# Mutating a nanobody against an S1 motif protein

The target was an S1 motif domain-containing protein from Dactylosporangium.

Target sequence: MTRSEGWDQFAATHRAGDVVDGVVTRLAPFGVFLYVGGDVPALLVTDARPAVGTTLPVRVKEIDPVKHRVALTEA

Starting nanobody, numbered sequentially: QVQLQESGGGLVQAGGSLRVSCAASGRTVSEITIAWFRQAPGKEREFLAAMFPRGSTSYGDSVRGRFTISRDYAKNSVDLQLDGLRPEDTAVYYCAAHDPRSTRTLGDYFGYWGQGTQVTVSS

Backbone model:
């Protein structure tokens, strides 16, 4: 079983600039929602349209300690 | 950093048109994604349209065909033409920017927001 990192573990072990794998959960008109670290919500602002369920490399732009979510840029 | 200033809101009768403008400073509009959102009292913020750096565009389902996003390099702005306005379009219209080179995004994924411009559509 692949274990999810959870927010606390993700925030403790990752920094802006890190490249991580994200799994696409939903397409939005302004970007792509993903889980990083297995279960941490994240958004990539992009015009790319990958299929839901795809794993793609993404770069951590900012880790939001208030809302427990991650802003991403393209890797 | 990026600063955004909206303009062009106001009162209009149903069926009318308005043009709202999002003037950017700090970066050129070809370097950032600018998106328009709106929020009516008691409702969630709703995505309307986005202009991506390379010129592709995207629209929310509720406004497709009525609203048109465009970019004006001379004014360094991204504008939203609002046609066929209805009373349910009444809201504060916000622009937001995503700058892939900036690390400032605390509180939301776009990172930069204007103060909003009120659009009121009377019946």
């Amino acid at each position: 079983m692949t274990r999810s990192e959870g927010w606390d573990q993700f925030a403790a072990t990752h920094r802006a600039g890190d490249v991580v794998d994200g799994v696409v959960t939903r397409l939005a008109p302004f970007g792509v929602f993903l889980y990083v670290g297995g279960d941490v919500p994240a958004l990539l602002v992009t015009d790319a349209r990958p299929a839901v369920g795809t794993t793609l490399p993404v770069r951590v732009k900012e880790i939001d300690p208030v809302k427990h979510r991650v802003a991403l840029t393209e890797a | 950093q990026v600063q955004l200033q909206e303009s062009g809101g106001g009162l209009v009768q149903a069926g009318g048109s308005l043009r709202v403008s999002c003037a950017a400073s700090g970066r050129t509009v070809s370097e950032i994604t600018i998106a328009w959102f709106r929020q009516a009292p008691g409702k969630e913020r709703e995505f309307l349209a986005a202009m991506f750096p390379r010129g592709s565009t995207s629209y929310g389902d509720s406004v497709r065909g009525r609203f048109t996003i465009s970019r004006d390099y001379a004014k360094n702005s991204v504008d939203l033409q609002l046609d066929g306005l209805r009373p349910e379009d009444t809201a504060v219209y916000y622009c937001a920017a995503h700058d892939p080179r900036s690390t400032r995004t605390l509180g939301d994924y776009f990172g930069y927001w204007g103060q909003g411009t009120q659009v009121t559509v009377s019946s």

All structures and outcomes here were computed rather than measured, and real binding may differ.

## Round 1

F52R+Y59W+F110S replaced three binder aromatics. In CDR2, F52 had rested against target F30, T46 and D47, and Y59 had grazed target P29; in CDR3, F110 had met target F30. Relative to the starting design, the variant was predicted to be a far poorer binder. It could not be placed reliably on the target. Stripping two rings from around target F30 was a plausible cause, though no mutation was isolated.

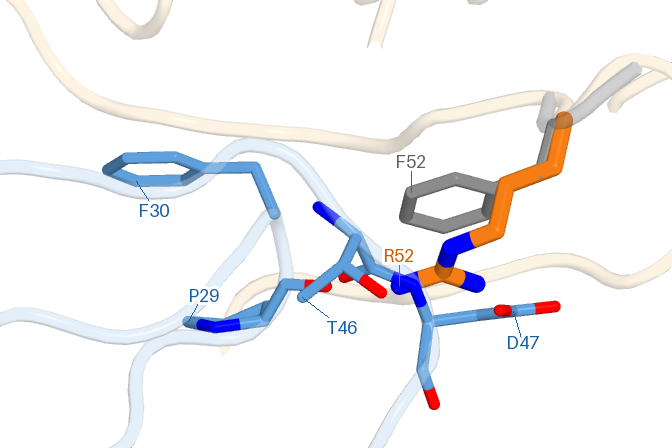
F52R overlaid on the earlier pose near target P29, F30, T46 and D47, with the old side chain gray, the new one orange and target residues blue. Each close-up shows one of several predicted models, with close polar atoms joined by dashes; the text goes by what most predictions agree on, which may be fewer bonds.

## Round 2

L106G removed a CDR3 side chain that lay against target E62, a strand residue also hydrogen-bonded to the leucine's backbone. With this mutation, the nanobody was expected to bind better, and it became the incumbent. G106 kept the backbone bond, while neighbouring G107 lost one to target K67. The contacts did not explain the gain; glycine may have let the loop bend with less strain.

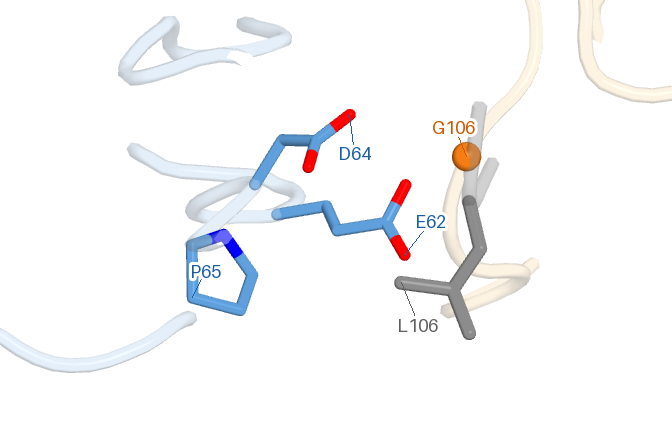
L106G beside target E62, D64 and P65.

## Round 3

T33I+H98R+G107L altered CDR1 and CDR3. Binder T33 and H98 had both touched target V45, H98 also reached target K61, and G107 skimmed target K67 and R69. The predicted outcome was a large loss of affinity. No dependable binding arrangement emerged. Arginine could have repelled target K61, and the added bulk may have crowded the interface.

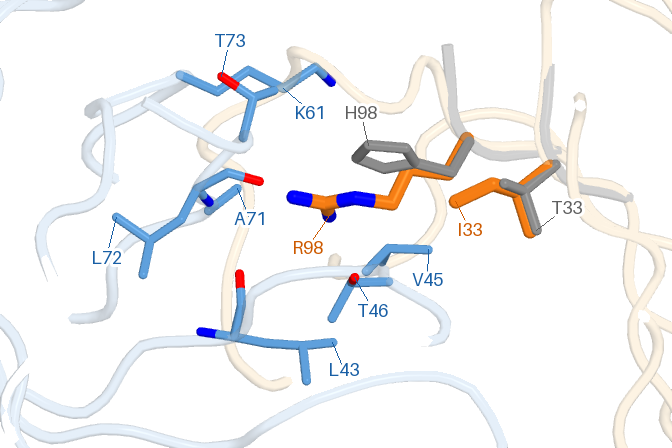
H98R+T33I overlaid on the earlier pose, with target residues including V45 and K61.

## Round 4

F52L changed only the CDR2 ring lying against target F30, T46 and D47. The computed verdict was strongly detrimental. The nanobody no longer settled into a convincing pose, suggesting that hydrophobicity alone was insufficient and that this site needed a broad, flat ring.

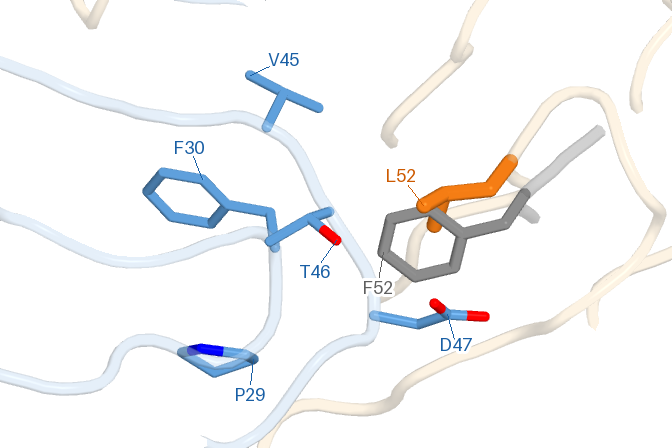
F52L among target P29, F30, V45, T46 and D47.

## Round 5

F52Y added a hydroxyl to the same ring. According to the prediction, this made the nanobody worse at holding the target. Y52 hydrogen-bonded to the backbone of target F30 and T46, and binder P100 gained contact with target T73. However, the ring stopped nestling against F30, and binder S58 against target P29. The new bonds apparently did not repay the lost packing.

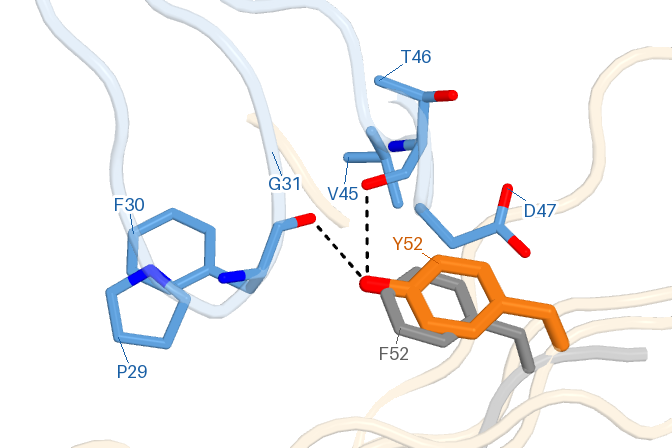
F52Y with target residues including P29, F30, T46 and D47.

## Round 6

G107D put an acid where the CDR3 glycine had lightly brushed target K67 and R69. Compared with the incumbent, the variant was modelled as a poorer binder. D107 did form a salt bridge with target K67, but an exposed ion pair may have been worth less than glycine's backbone freedom.

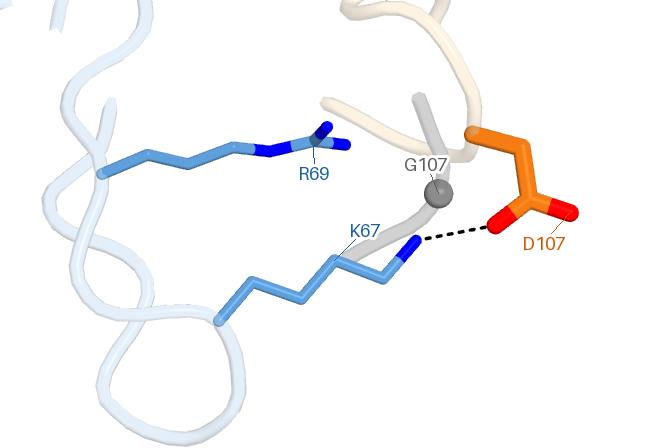
G107D next to target K67 and R69.

## Round 7

F52Y+P100Q+T105S combined the tyrosine with two CDR3 mutations. Binder P100 had only skirted target K61 and T73, while T105 touched and hydrogen-bonded to target E62. Given these mutations, the nanobody was expected to bind worse. Q100 met target T73, and S105 kept the E62 bonds while touching target K61. Y52 repeated its exchange of packing for hydrogen bonds, which the CDR3 mutations seemingly could not offset.

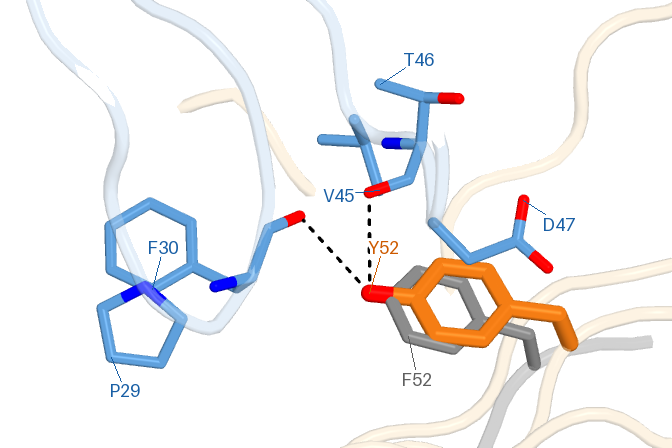
F52Y near target P29, F30, V45, T46 and D47.

## Round 8

G107S+Y109R+F110W reworked CDR3, where G107 lay near target K67 and R69, Y109 covered target L43, R69 and A71, and F110 met target F30. The prediction was a loss of affinity. The S107 backbone bonded to target R69, and W110 touched target F30 and V45. R109 kept the tyrosine's partners but brought a positive charge close to target R69, so repulsion probably contributed.

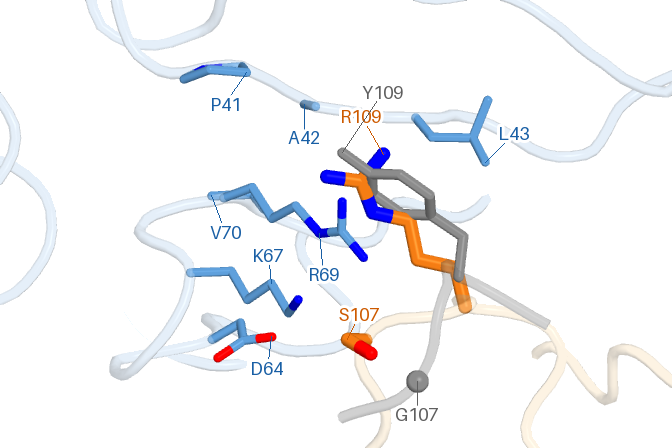
Y109R+G107S with target residues including L43, K67 and R69.

## Round 9

H98D replaced the CDR3 histidine that leaned on target V45 and K61. The computed verdict was beneficial, and H98D joined L106G in the incumbent. D98 stayed against V45 and formed a salt bridge with K61, while binder Y109 traded target A71 for F33. Pairing an acid with this strand lysine was the likely source of the gain.

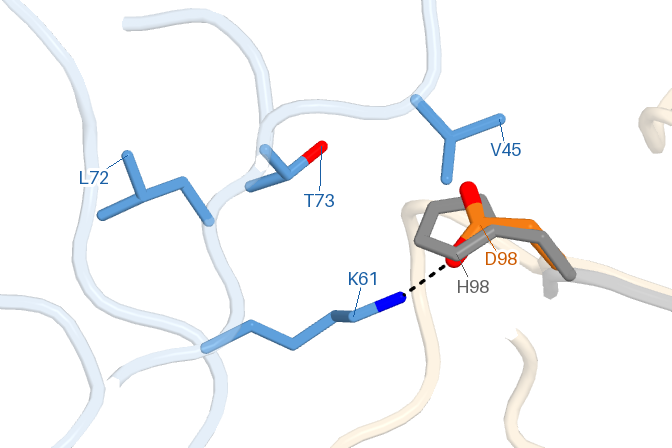
H98D beside target V45, K61, L72 and T73.

## Round 10

T33V swapped a hydroxyl for a methyl on the CDR1 residue touching target V45. By the prediction, the nanobody became worse at holding the target. V33 still met V45, but binder Y109 shifted back from target F33 to A71. Threonine's hydroxyl may have helped organize the binder's loops, although its own target contact offered no explanation.

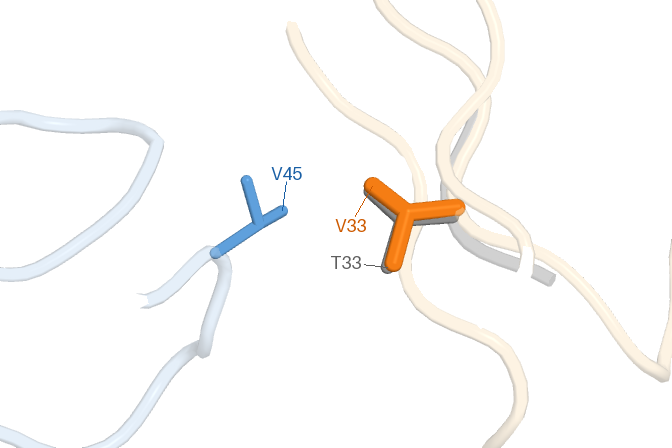
T33V against target V45.

## Round 11

D99E lengthened a CDR3 acid whose backbone bonded to target K61. Relative to the incumbent, this gave a poorer predicted binder. E99 made no lasting target contact; binder P100 moved against target K61, and binder S58 lost its packing with target P29. The shorter aspartate perhaps supported the loop's shape better.

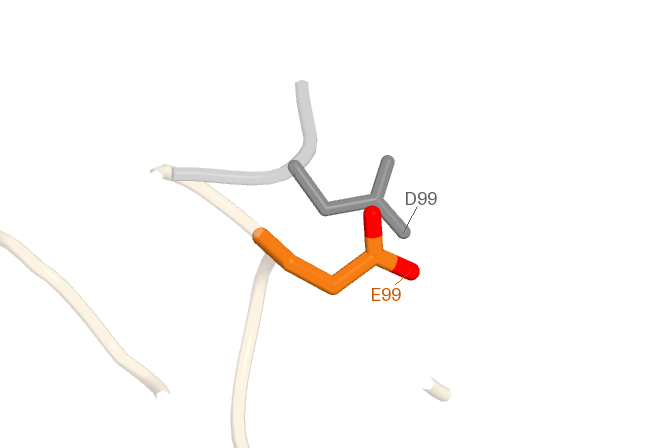
D99E with the old binder overlaid on the new pose and no target residue near enough to draw.

## Round 12

G106E restored a side chain at the CDR3 position whose backbone bonded to target E62. With glutamate there, the nanobody was expected to bind worse. The bond disappeared and nothing stable replaced it. Repulsion from target E62 was possible, but since leucine had also trailed glycine, a need for flexibility or space fitted both results.

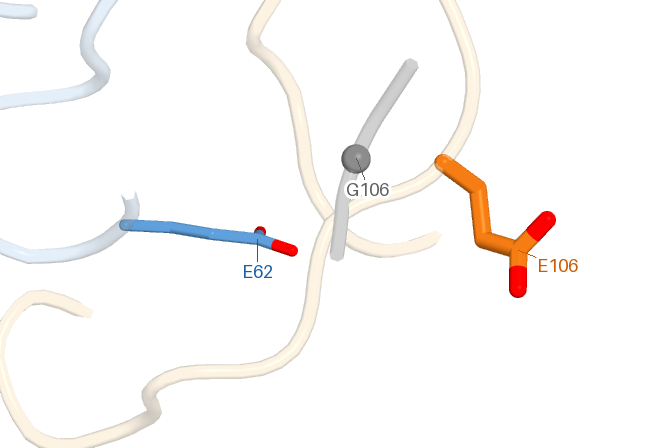
G106E near target E62.

## Round 13

F52W+S58T+G106H changed the binder's ring against target F30, T46 and D47, its CDR2 serine bonded to the backbone of target P29, and its glycine bonded to target E62. Affinity was predicted to fall. W52 additionally reached target V45, T58 still touched P29, and H106 met target A71. Both hydrogen bonds were lost, which may have outweighed the extra surface.

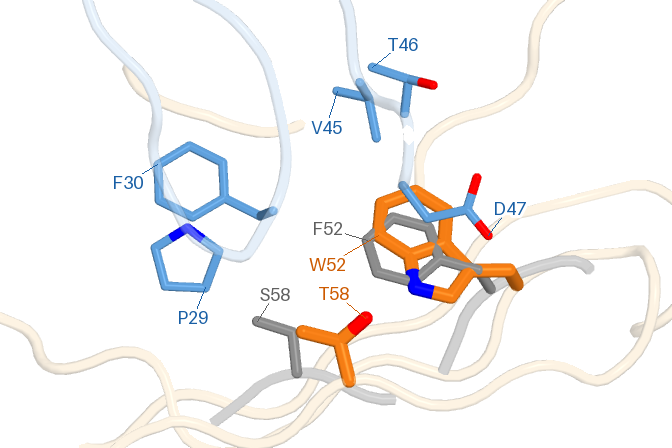
F52W+S58T among target P29, F30, V45, T46 and D47.

## Round 14

D99E+T103R+Y109M altered CDR3. Binder D99 had bonded to target K61, T103 had made glancing contact with target K61 and E62, and Y109 had spanned target F30, F33 and L43. The combination was computed to be detrimental. E99 kept its backbone bond this time, R103 reached target A16, and M109 held F30 and L43 but lost F33. Losing the ring probably mattered, though D99E alone had already been unfavourable.

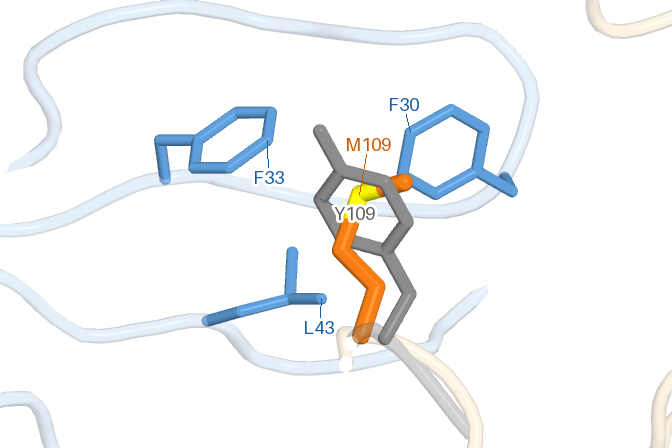
Y109M beside target F30, F33 and L43.

## Round 15

S102D introduced an acid at a CDR3 position on the fringe of target K61. According to the prediction, the nanobody held the target about as well as before, and the incumbent stayed. D102 bonded to K61 through its backbone without forming a salt bridge, suggesting that a nearby charge added little unless positioned to pair.

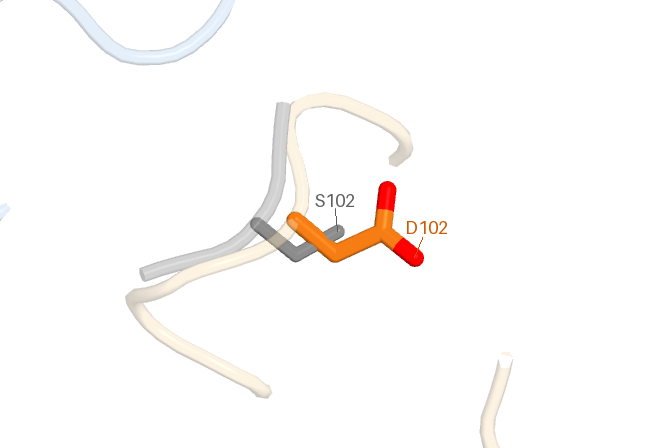
S102D, with no target residue close enough to draw.

## Round 16

F52L+S56K+D98Y replaced the binder's ring beside target F30, its CDR2 serine hydrogen-bonded to target D47, and its acid paired with target K61. Against the incumbent, this was a far poorer predicted binder. L52 lost F30, K56 merely touched D47, and Y98 gave up the salt bridge while bonding to the backbone of target L72. Binder Y109 and F110 also lost target F33 and V45, respectively. F52L had been very damaging alone and likely shared the blame.

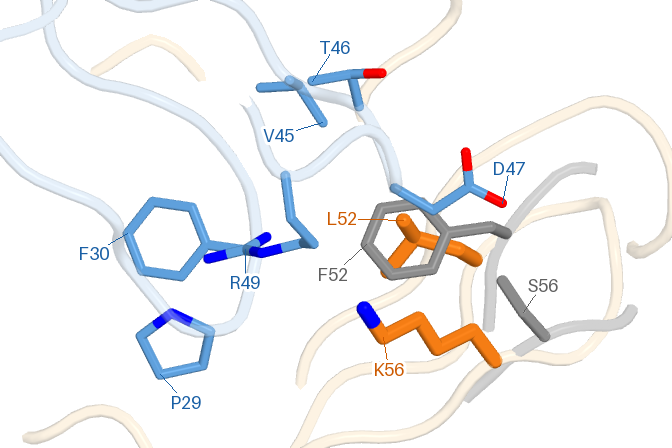
F52L+S56K with target residues including F30, T46, D47 and R49.

## Round 17

I34M+T103Y+T105V changed I34 in CDR1, which had no persistent target contact, and two CDR3 threonines. T103 had grazed target K61 and E62, and T105 had hydrogen-bonded to E62. With these mutations, the nanobody was expected to bind far better, and it became the incumbent.

Y103 spread across target K61, E62, D64 and A71, while V105 fitted against target E62, P65 and V66. The backbone of binder G106 bonded to target D64, and the binder's framework F37 met target F30. A broad ring over the strand and a nonpolar side chain against the proline and valine of the loop plausibly explained the gain. No mutation was isolated, however, and M34, still without steady contact, could have acted indirectly.

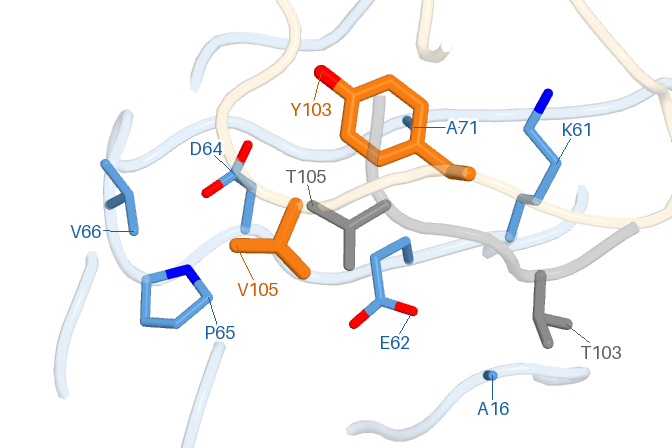
T105V+T103Y with target residues including K61, E62, D64, P65, V66 and A71.

## What the predictions favoured

The best design carried I34M+H98D+T103Y+T105V+L106G. It had a confidently modelled interface and was predicted to bind far better than the start.

Final sequence: QVQLQESGGGLVQAGGSLRVSCAASGRTVSEITMAWFRQAPGKEREFLAAMFPRGSTSYGDSVRGRFTISRDYAKNSVDLQLDGLRPEDTAVYYCAADDPRSYRVGGDYFGYWGQGTQVTVSS

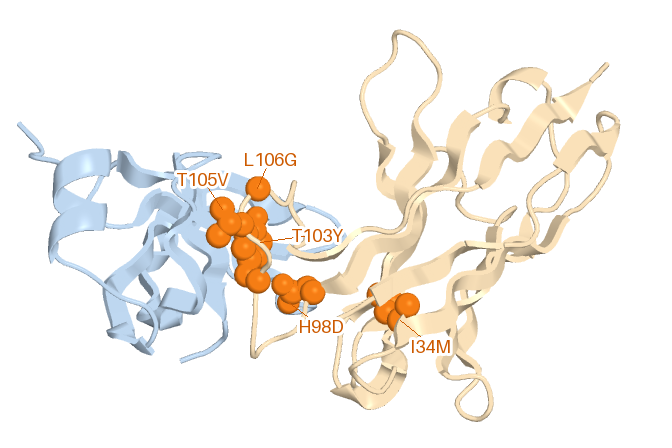
The final complex, with the target pale blue, the binder pale orange and side chains that differ from the start as orange spheres.

The predictions favoured an aromatic cluster around target F30, formed by binder F37, F47, F52, Y109 and F110, with phenylalanine preferred at 52. Small hydroxyl-bearing binder residues completed this region: T33 against target V45, S56 bonded to target D47, and S58 to the backbone of target P29.

In CDR3, they favoured aspartate at 98 to pair with target K61, aspartate at 99, and glycines at 106 and 107. Binder D108 supplied another salt bridge, to target R69. An aromatic at 103 and a small hydrophobe at 105 were favoured as a set with M34.

They argued against removing or enlarging the ring at binder position 52, valine at 33, lengthening D99, adding side chains to the two glycines, and probably placing positive charge beside target K61 or R69. An added hydrogen bond or salt bridge did not raise predicted affinity when it cost aromatic packing or a loop glycine.